Student: The target is an aminoacyl-tRNA hydrolase from Menderavirus: MKLYTIINSRQPGMLGGVQAGHAIAEMTFHYAQNDWVKDFFMFGQGPFVFLKGPNTHEKMQELFLQIADLIEPLEIPIHGFFEPDLNNTMTAISFIVPTPQELDVKPIHDLFAILDTFHTAR

The starting binder is a nanobody, numbered sequentially along its chain: QWQLVESGGGLVQAGGSLRLSCTASGFTYPISLMGWYRQTAGNEREWVAFISRGGRTLYADSVKGRFTISRDNAKNTVYLQMNSLKPEDTAVYYCAALALGRSGLSWGQGTPVTVSS

In silico complex, binder last:
Amino acid sequence: MKLYTIINSRQPGMLGGVQAGHAIAEMTFHYAQNDWVKDFFMFGQGPFVFLKGPNTHEKMQELFLQIADLIEPLEIPIHGFFEPDLNNTMTAISFIVPTPQELDVKPIHDLFAILDTFHTAR
Amino acid sequence: QWQLVESGGGLVQAGGSLRLSCTASGFTYPISLMGWYRQTAGNEREWVAFISRGGRTLYADSVKGRFTISRDNAKNTVYLQMNSLKPEDTAVYYCAALALGRSGLSWGQGTPVTVSS
């Protein structure tokens, strides 16, 4: 399993790290009883993957909904962080997912087709 | 130690119905997903349907509206009601489970389904 965080690309360097930190912390706290969250943190933590996302609130929200449509039917939670200091702009999205090798189903393949279009954040 | 035991396979005429069952036992941790794959000779296993512990369902496009998955958590049993069966549904049907703490799907032995025209 991997923990993905997609960071609004308008957030440079360490500021992007703060946004990711908020999204991850809130996701794990809010969904602490979820099977996927428990599996990731209790049994064999996989990598954290940070991706450079879109650079606007609207495109981040579109991406959030697109991913949510694929993973929420599997009861995989997705969380978006809205930065109050940026007029509640969505600055990060976080979720935990199995790889297609771990769970061979169409929604997971479709998800990774989307995720593979983004570059890792530095 | 863990087992997935399928039943309910057999021979049926096109347009007919079958109900598959799979009972899980010996898993140490909760099973987050239970479901079905199918395989024809010379091909890879194809996903059919999943149901979560919470009762959320997901179907492959080829079976939507014809197949219904359900789950009894108290019995650790998943069911696949297969209606309006077609010859192309002929396959070995495998029960699959994803349990907490495992790195992938656990598999049953398979139950053959033959749909004659």
């Amino acid at each position: 399993m991997k923990l993905y965080t997609i960071i609004n690309s308008r957030q440079p360097g360490m500021l992007g790290g703060v946004q990711a930190g908020h999204a991850i912390a809130e996701m794990t706290f809010h969904y602490a009883q979820n099977d996927w969250v428990k599996d990731f943190f209790m049994f064999g933590q996989g990598p954290f993957v940070f991706l450079k996302g879109p650079n606007t609130h609207e495109k981040m929200q579109e991406l959030f909904l697109q991913i949510a449509d694929l993973i929420e039917p599997l009861e995989i939670p997705i969380h978006g962080f809205f930065e109050p200091d940026l007029n509640n702009t969505m600055t990060a999205i976080s979720f935990i997912v199995p790889t297609p090798q771990e769970l061979d189903v169409k929604p997971i393949h479709d998800l990774f087709a989307i995720l593979d279009t983004f570059h890792t954040a530095r | 130690q863990w087992q997935l035991v399928e039943s309910g396979g057999g021979l049926v005429q096109a347009g007919g119905s079958l109900r598959l069952s799979c009972t899980a036992s010996g898993f140490t941790y909760p099973i987050s997903l239970m479901g079905w794959y199918r395989q024809t000779a010379g091909n890879e296993r194809e996903w059919v349907a999943f149901i979560s512990r919470g009762g959320r369902t997901l179907y492959a496009d080829s079976v939507k509206g014809r197949f219904t998955i359900s789950r009894d958590n108290a019995k650790n049993t998943v069911y696949l009601q297969m209606n309006s069966l077609k010859p192309e549904d002929t396959a070995v049907y495998y029960c699959a489970a994803l349990a907490l703490g495992r790195s992938g799907l656990s598999w049953g032995q398979g139950t053959p389904v033959t749909v004659s025209s």

How does it sit on the target?

Tutor: Every structure and effect here comes from computational prediction, not measurement. The binder's L33, W47, F50, L58, L98 and L105 cover a largely hydrophobic surface made of target W36, L74, L103, V105 and P107. Acidic target residues border it: E75 hydrogen-bonds with CDR2, D35 forms a salt bridge with binder R53, and D39 meets the CDR3 backbone. This design is our template, meaning the best so far, against which each mutant is compared.

Student: In CDR3, G104 grazes target E102 and L105 rests on target L103. Is G104->Y with L105->Y a predicted downgrade?

Tutor: Yes, a large one. The mutant cannot be placed reliably on the target. Two added rings may crowd the site, or the loop may need glycine's flexibility, but neither change is isolated.

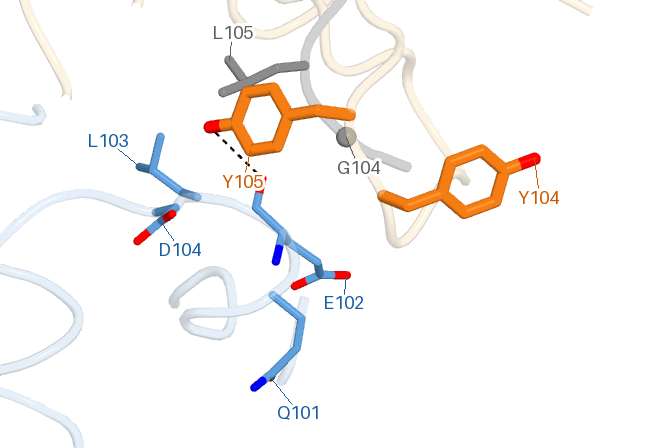
G104->Y and L105->Y near target Q101, E102, L103 and D104, with old side chains gray, new ones orange and target residues blue. These views use one predicted model apiece and draw its polar contacts as dashes; the discussion ignores those that don't recur across predictions.

Student: S52 in CDR2 hydrogen-bonds to target E75. True or false: S52->D boosts predicted affinity.

Tutor: False; it falls sharply, and no dependable pose emerges. Aspartate probably puts extra bulk and a negative charge against the target's carboxylate, where serine donates a hydrogen bond.

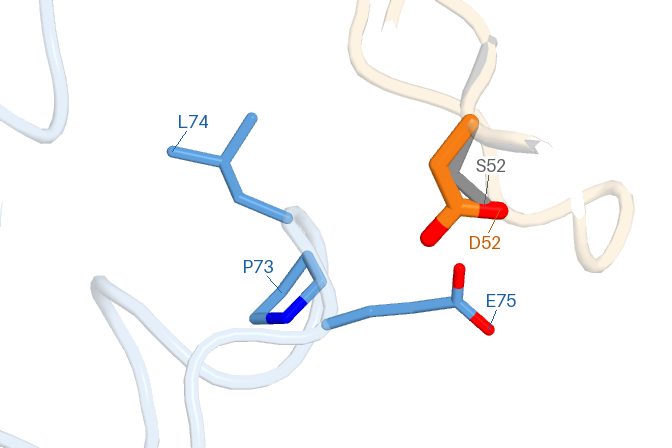
S52->D, laid onto the template's pose, with target P73, L74 and E75.

Student: L98 in CDR3 lies against target W36. Does L98->H raise, lower or preserve binding?

Tutor: It raises predicted binding, so H98 enters the template. Histidine still touches target W36, and binder R53 is no longer close to the like-charged target K38. A flat, polar ring may suit a tryptophan with acidic neighbours, though the contacts explain little.

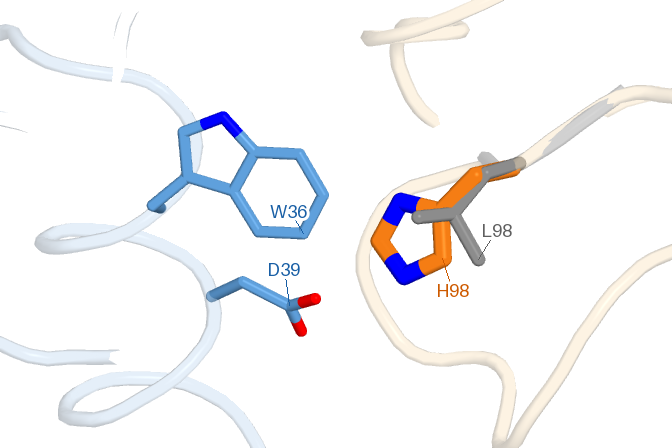
L98->H with target W36 and D39.

Student: Is S52->K, replacing the serine bonded to target E75, favourable or unfavourable?

Tutor: Strongly unfavourable in the prediction. Lysine touches target L74 and E75 but forms no salt bridge. Binder G54 loses its backbone bond to target E75, and binder L33 leaves target W36 and L74. Since both charges fail here, size is the likely problem.

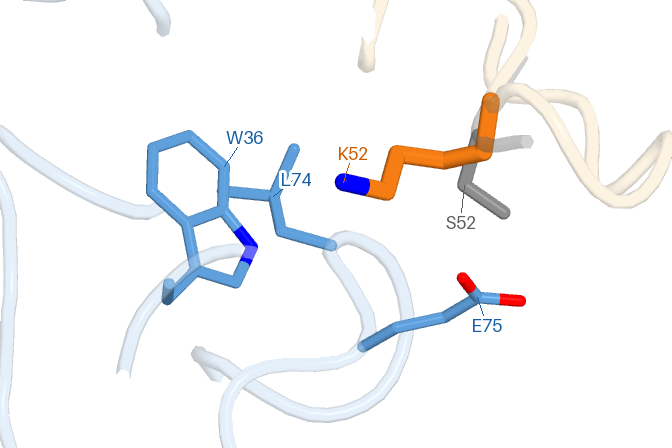
S52->K with target W36, L74 and E75.

Student: In CDR2, R56 now forms a salt bridge with target E72 and touches E75, while binder L58 meets target P73 and P107. Imagine R56->S with L58->D. How does affinity compare?

Tutor: It is predicted to be higher, and both changes join the template. S56 touches target P73 and hydrogen-bonds to E75 through both backbone and side chain, while D58 keeps contact with target P73. The new bonds plausibly outweigh the lost salt bridge and some lost packing by binder L33 and F50, but neither change can take sole credit.

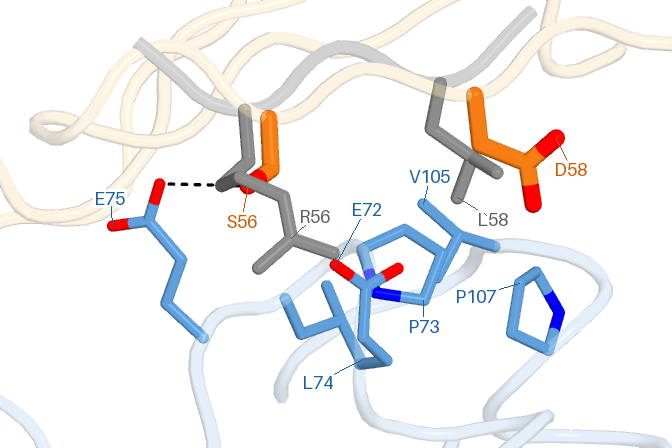
R56->S and L58->D with target E72, P73, L74, E75, V105 and P107.

Student: Binder R53 pairs with target D35, and S56 bonds to target E75. Should R53->K with S56->Y count as a downgrade?

Tutor: Yes, a severe predicted downgrade, with no trustworthy pose. Tyrosine may be too large for serine's place, and lysine may not reproduce arginine's pairing geometry. Either could be responsible.

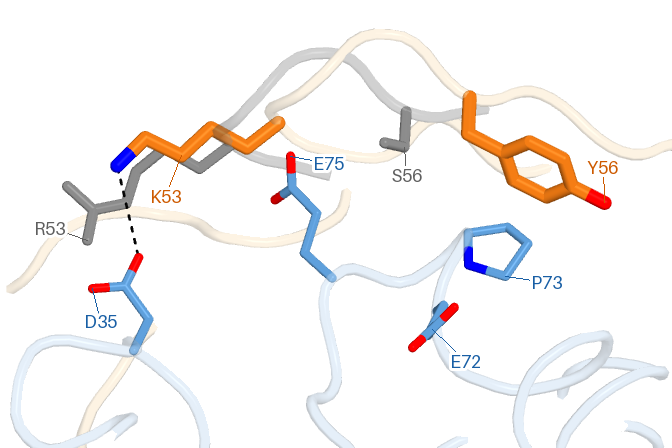
R53->K and S56->Y with target D35, E72, P73 and E75.

Student: L100 in CDR3 touches target D35, D39 and M42. True or false: L100->H, plus R53->H at the binder's salt bridge to D35, boosts affinity.

Tutor: False; modelled affinity drops steeply. H100 contacts target D35 and W36 and hydrogen-bonds to D39, but H53 only brushes target E75. The lost salt bridge is a plausible cause, although H100 may contribute.

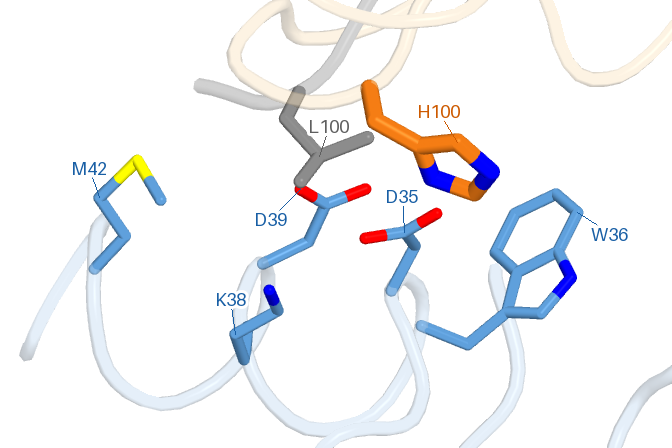
L100->H with target D35, W36, K38, D39 and M42.

Student: Binder H98 now touches target W36 and hydrogen-bonds to D39. Does H98->W raise, lower or preserve binding?

Tutor: It raises computed binding, and W98 goes into the template. Tryptophan keeps both contacts and also reaches target M1, P98, E102 and L103. The larger indole probably fills space that histidine leaves empty, while still offering an NH to the aspartate.

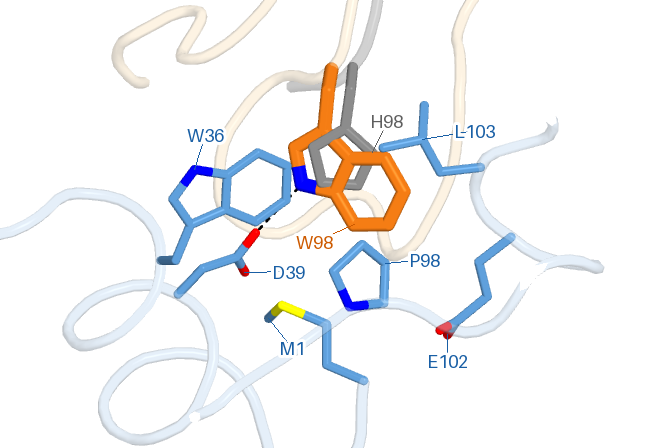
H98->W with target M1, W36, D39, P98, E102 and L103.

Student: S32 in CDR1 touches target D35 and W36, and binder L100 now lies on target D35, D39 and F43. Is S32->K with L100->R favourable or unfavourable?

Tutor: Neither; the prediction looks neutral, and the template stays. K32 forms a salt bridge with target D39, and R100 with target D35 and D39. However, R100 approaches target K38, binder W98 loses its contacts with target M1 and D39, and binder Y29 leaves target F43. Gains and losses seem to cancel.

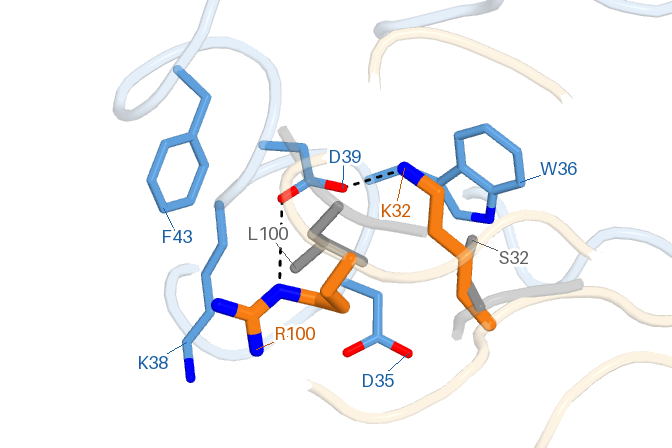
S32->K and L100->R with target D35, W36, K38, D39 and F43.

Student: Y29 in CDR1 leans on target F43. How would a mutant differing only by Y29->M compare?

Tutor: Its expected affinity is roughly unchanged, so Y29 stays. Methionine also meets target F43, suggesting that this contact does not require an aromatic ring.

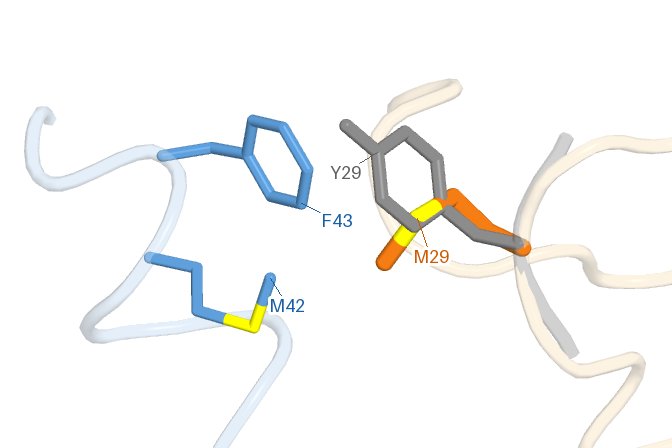
Y29->M with target M42 and F43.

Student: F50 in CDR2 covers target P73, L74, V105 and P107. Is F50->R a downgrade?

Tutor: Yes, a large one in the prediction, which finds no convincing placement. Arginine would probably bury a charge among nonpolar side chains that cannot compensate for it.

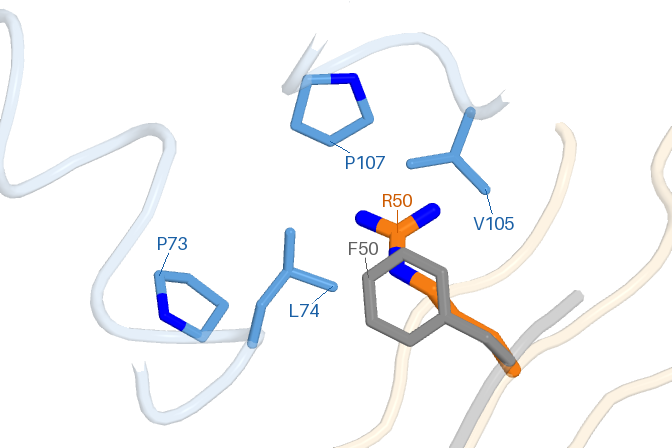
F50->R with target P73, L74, V105 and P107.

Student: The backbone of binder G54 bonds to target E75, and L100 touches target D35, D39 and F43. True or false: G54->R with L100->R boosts affinity.

Tutor: False; predicted affinity goes down. R54 touches target E75 without the backbone bond, and binder S52 loses its bond to target P73. R100 pairs with target D35 but again sits near K38. Because R100 also appears in a neutral mutant, a disturbed CDR2 turn is the likelier cause, though this is unproven.

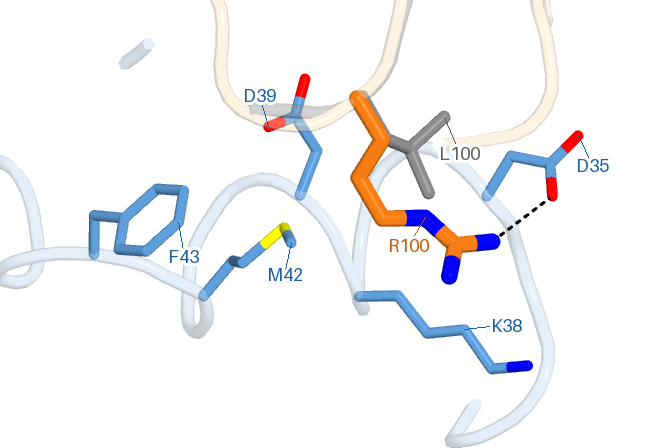
L100->R with target D35, K38, D39, M42 and F43.

Student: L33 in CDR1 contacts target L74 and L103. Does L33->S raise, lower or preserve binding?

Tutor: It greatly lowers predicted binding and leaves the pose uncertain. Small, polar serine presumably cannot bridge the two target leucines, leaving a gap in the hydrophobic interface.

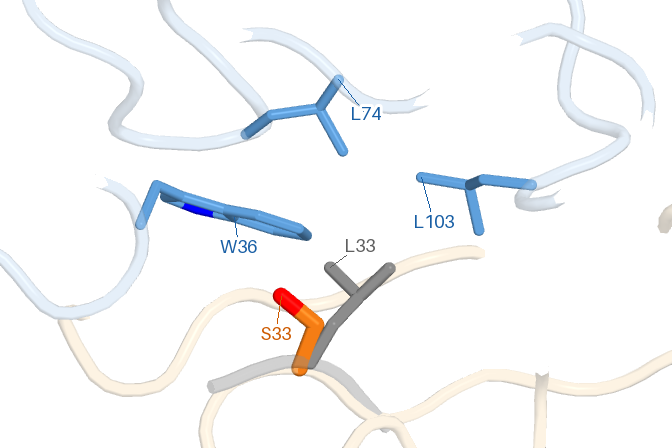
L33->S, laid onto the template's pose, with target W36, L74 and L103.

Student: Binder S52 now hydrogen-bonds to the backbone of target P73 and L74 and touches E75. Is S52->R favourable or unfavourable?

Tutor: It is predicted to be very unfavourable, with no reliable docking. As with aspartate and lysine, the side chain probably cannot fit where serine tucks against the target loop, even with an opposite charge nearby.

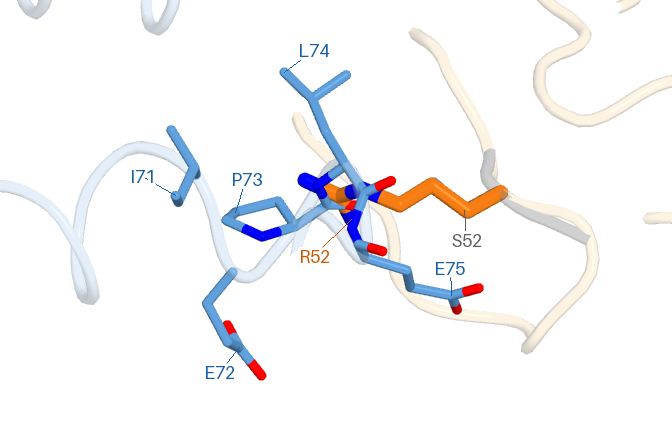
S52->R, laid onto the template's pose, with target I71, E72, P73, L74 and E75.

Student: Imagine only L100->Q, at the binder leucine lying over target D35, D39 and F43. How does affinity compare?

Tutor: Computed affinity is comparable, and the template keeps leucine. Glutamine hydrogen-bonds to target D35 and still touches D39 and F43. The new bond may merely repay the cost of taking polar groups out of water.

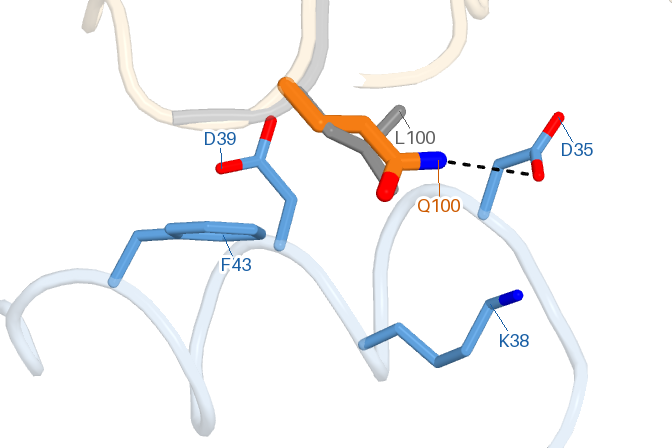
L100->Q with target D35, K38, D39 and F43.

Student: Is F50->W, enlarging the binder's ring on target P73, L74, V105 and P107, a downgrade?

Tutor: Yes, a major predicted downgrade. Tryptophan touches target L74, L103 and V105 but leaves P73 and P107, and binder S52 trades its bonds with the target backbone for one to target E75. The bigger ring seems to displace CDR2, so hydrophobic character alone is not enough.

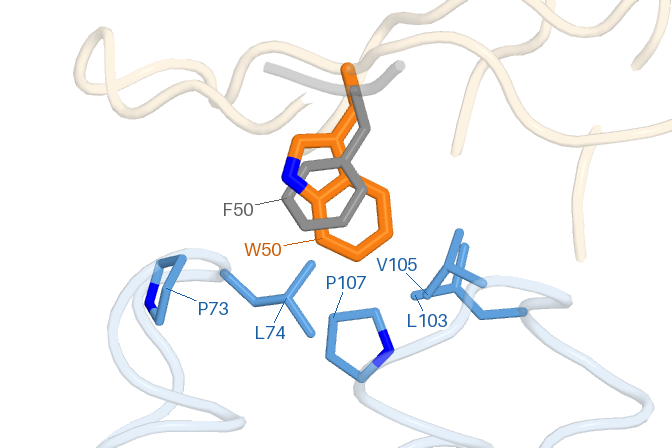
F50->W with target P73, L74, L103, V105 and P107.

Student: Binder D58 now only skims target P73 and P107. True or false: D58->E boosts affinity.

Tutor: False; modelled affinity stays level, and D58 remains. Glutamate reaches target P107, while binder L100 slips off target F43. This position appears peripheral enough to accept either acid.

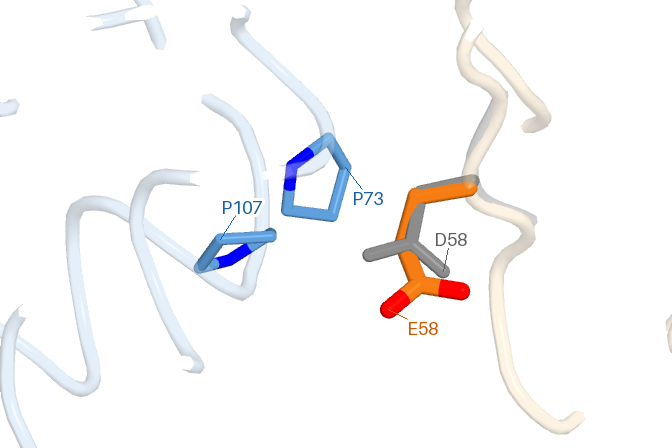
D58->E with target P73 and P107.

Student: Binder S32 meets target D35 and W36, and L100 meets target D35, D39 and F43. Does S32->R with L100->H raise, lower or preserve binding?

Tutor: It lowers predicted binding. R32 bonds to the backbone of target D35 and touches D39 but leaves W36, while H100 retains only target F43. Reduced packing on the target helix may explain it. Both mutants carrying H100 fare poorly, but each has another change too.

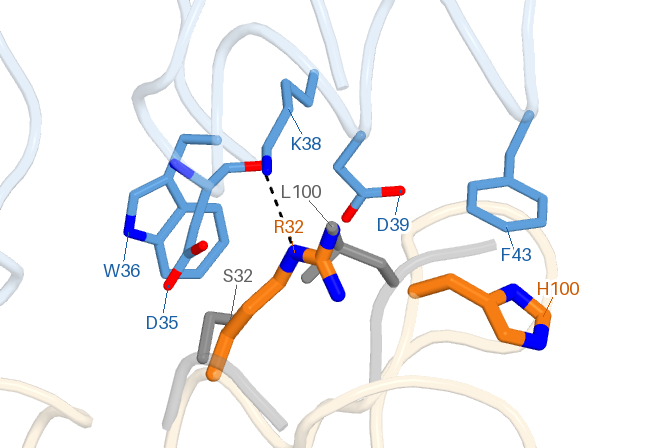
S32->R and L100->H with target D35, W36, K38, D39 and F43.

Student: Is L100->I alone, at that same contact with target D35, D39 and F43, favourable or unfavourable?

Tutor: Neither; it is predicted to be neutral, so leucine stays. Isoleucine holds target D35 and D39 and lets go of F43, which suggests that contact contributes little.

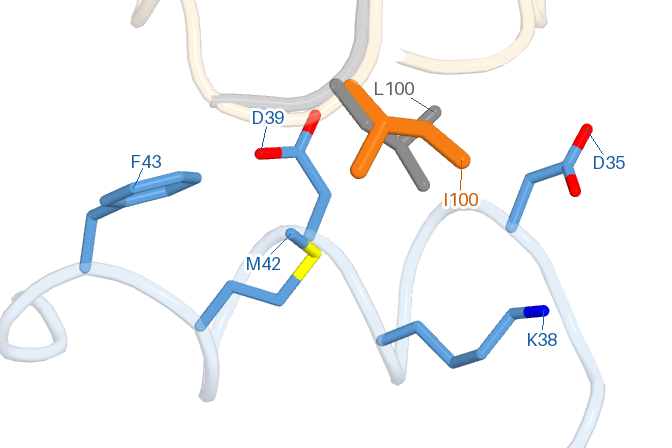
L100->I with target D35, K38, D39, M42 and F43.

Student: Which design comes out best overall?

Tutor: The template carrying R56->S, L58->D and L98->W, the last reached through histidine. It is predicted to bind far better than the start, with a confidently modelled interface: QWQLVESGGGLVQAGGSLRLSCTASGFTYPISLMGWYRQTAGNEREWVAFISRGGSTDYADSVKGRFTISRDNAKNTVYLQMNSLKPEDTAVYYCAAWALGRSGLSWGQGTPVTVSS

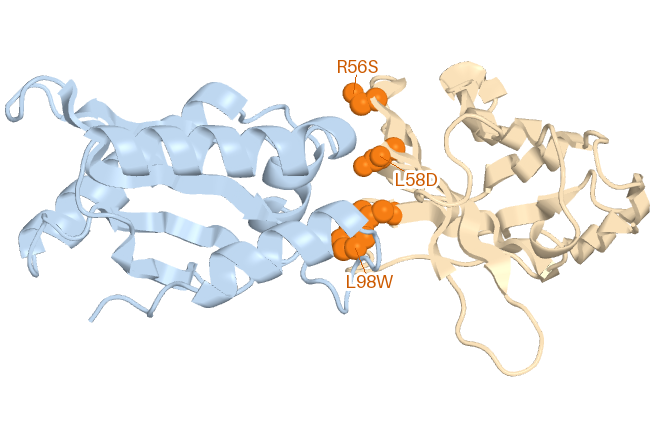
The whole final complex, with the target pale blue, the binder pale orange and side chains that differ from the start as orange spheres.

Student: What does this target want from a binder?

Tutor: The predictions favor a closely fitted hydrophobic centre. That means leucine at binder position 33 against target L74 and L103, phenylalanine at 50 over target P73, L74, V105 and P107, and tryptophan at 98, spanning target W36 and L103 while bonding to D39.

Along the target loop around E75, they favor small CDR2 residues that hydrogen-bond at close range: S52, G54, G55 and S56. Binder R53, paired with target D35, looks worth keeping, although it is never changed alone. There is more freedom at binder position 29 (tyrosine or methionine), 58 (either acid) and 100 (leucine, isoleucine or glutamine).

They argue against larger, charged residues at binder position 52, arginine or tryptophan at 50, serine at 33, and paired tyrosines at 104 and 105. Despite the target's acidic rim, no mutant that adds positive charge improves predicted binding, so fit appears to matter more than extra salt bridges.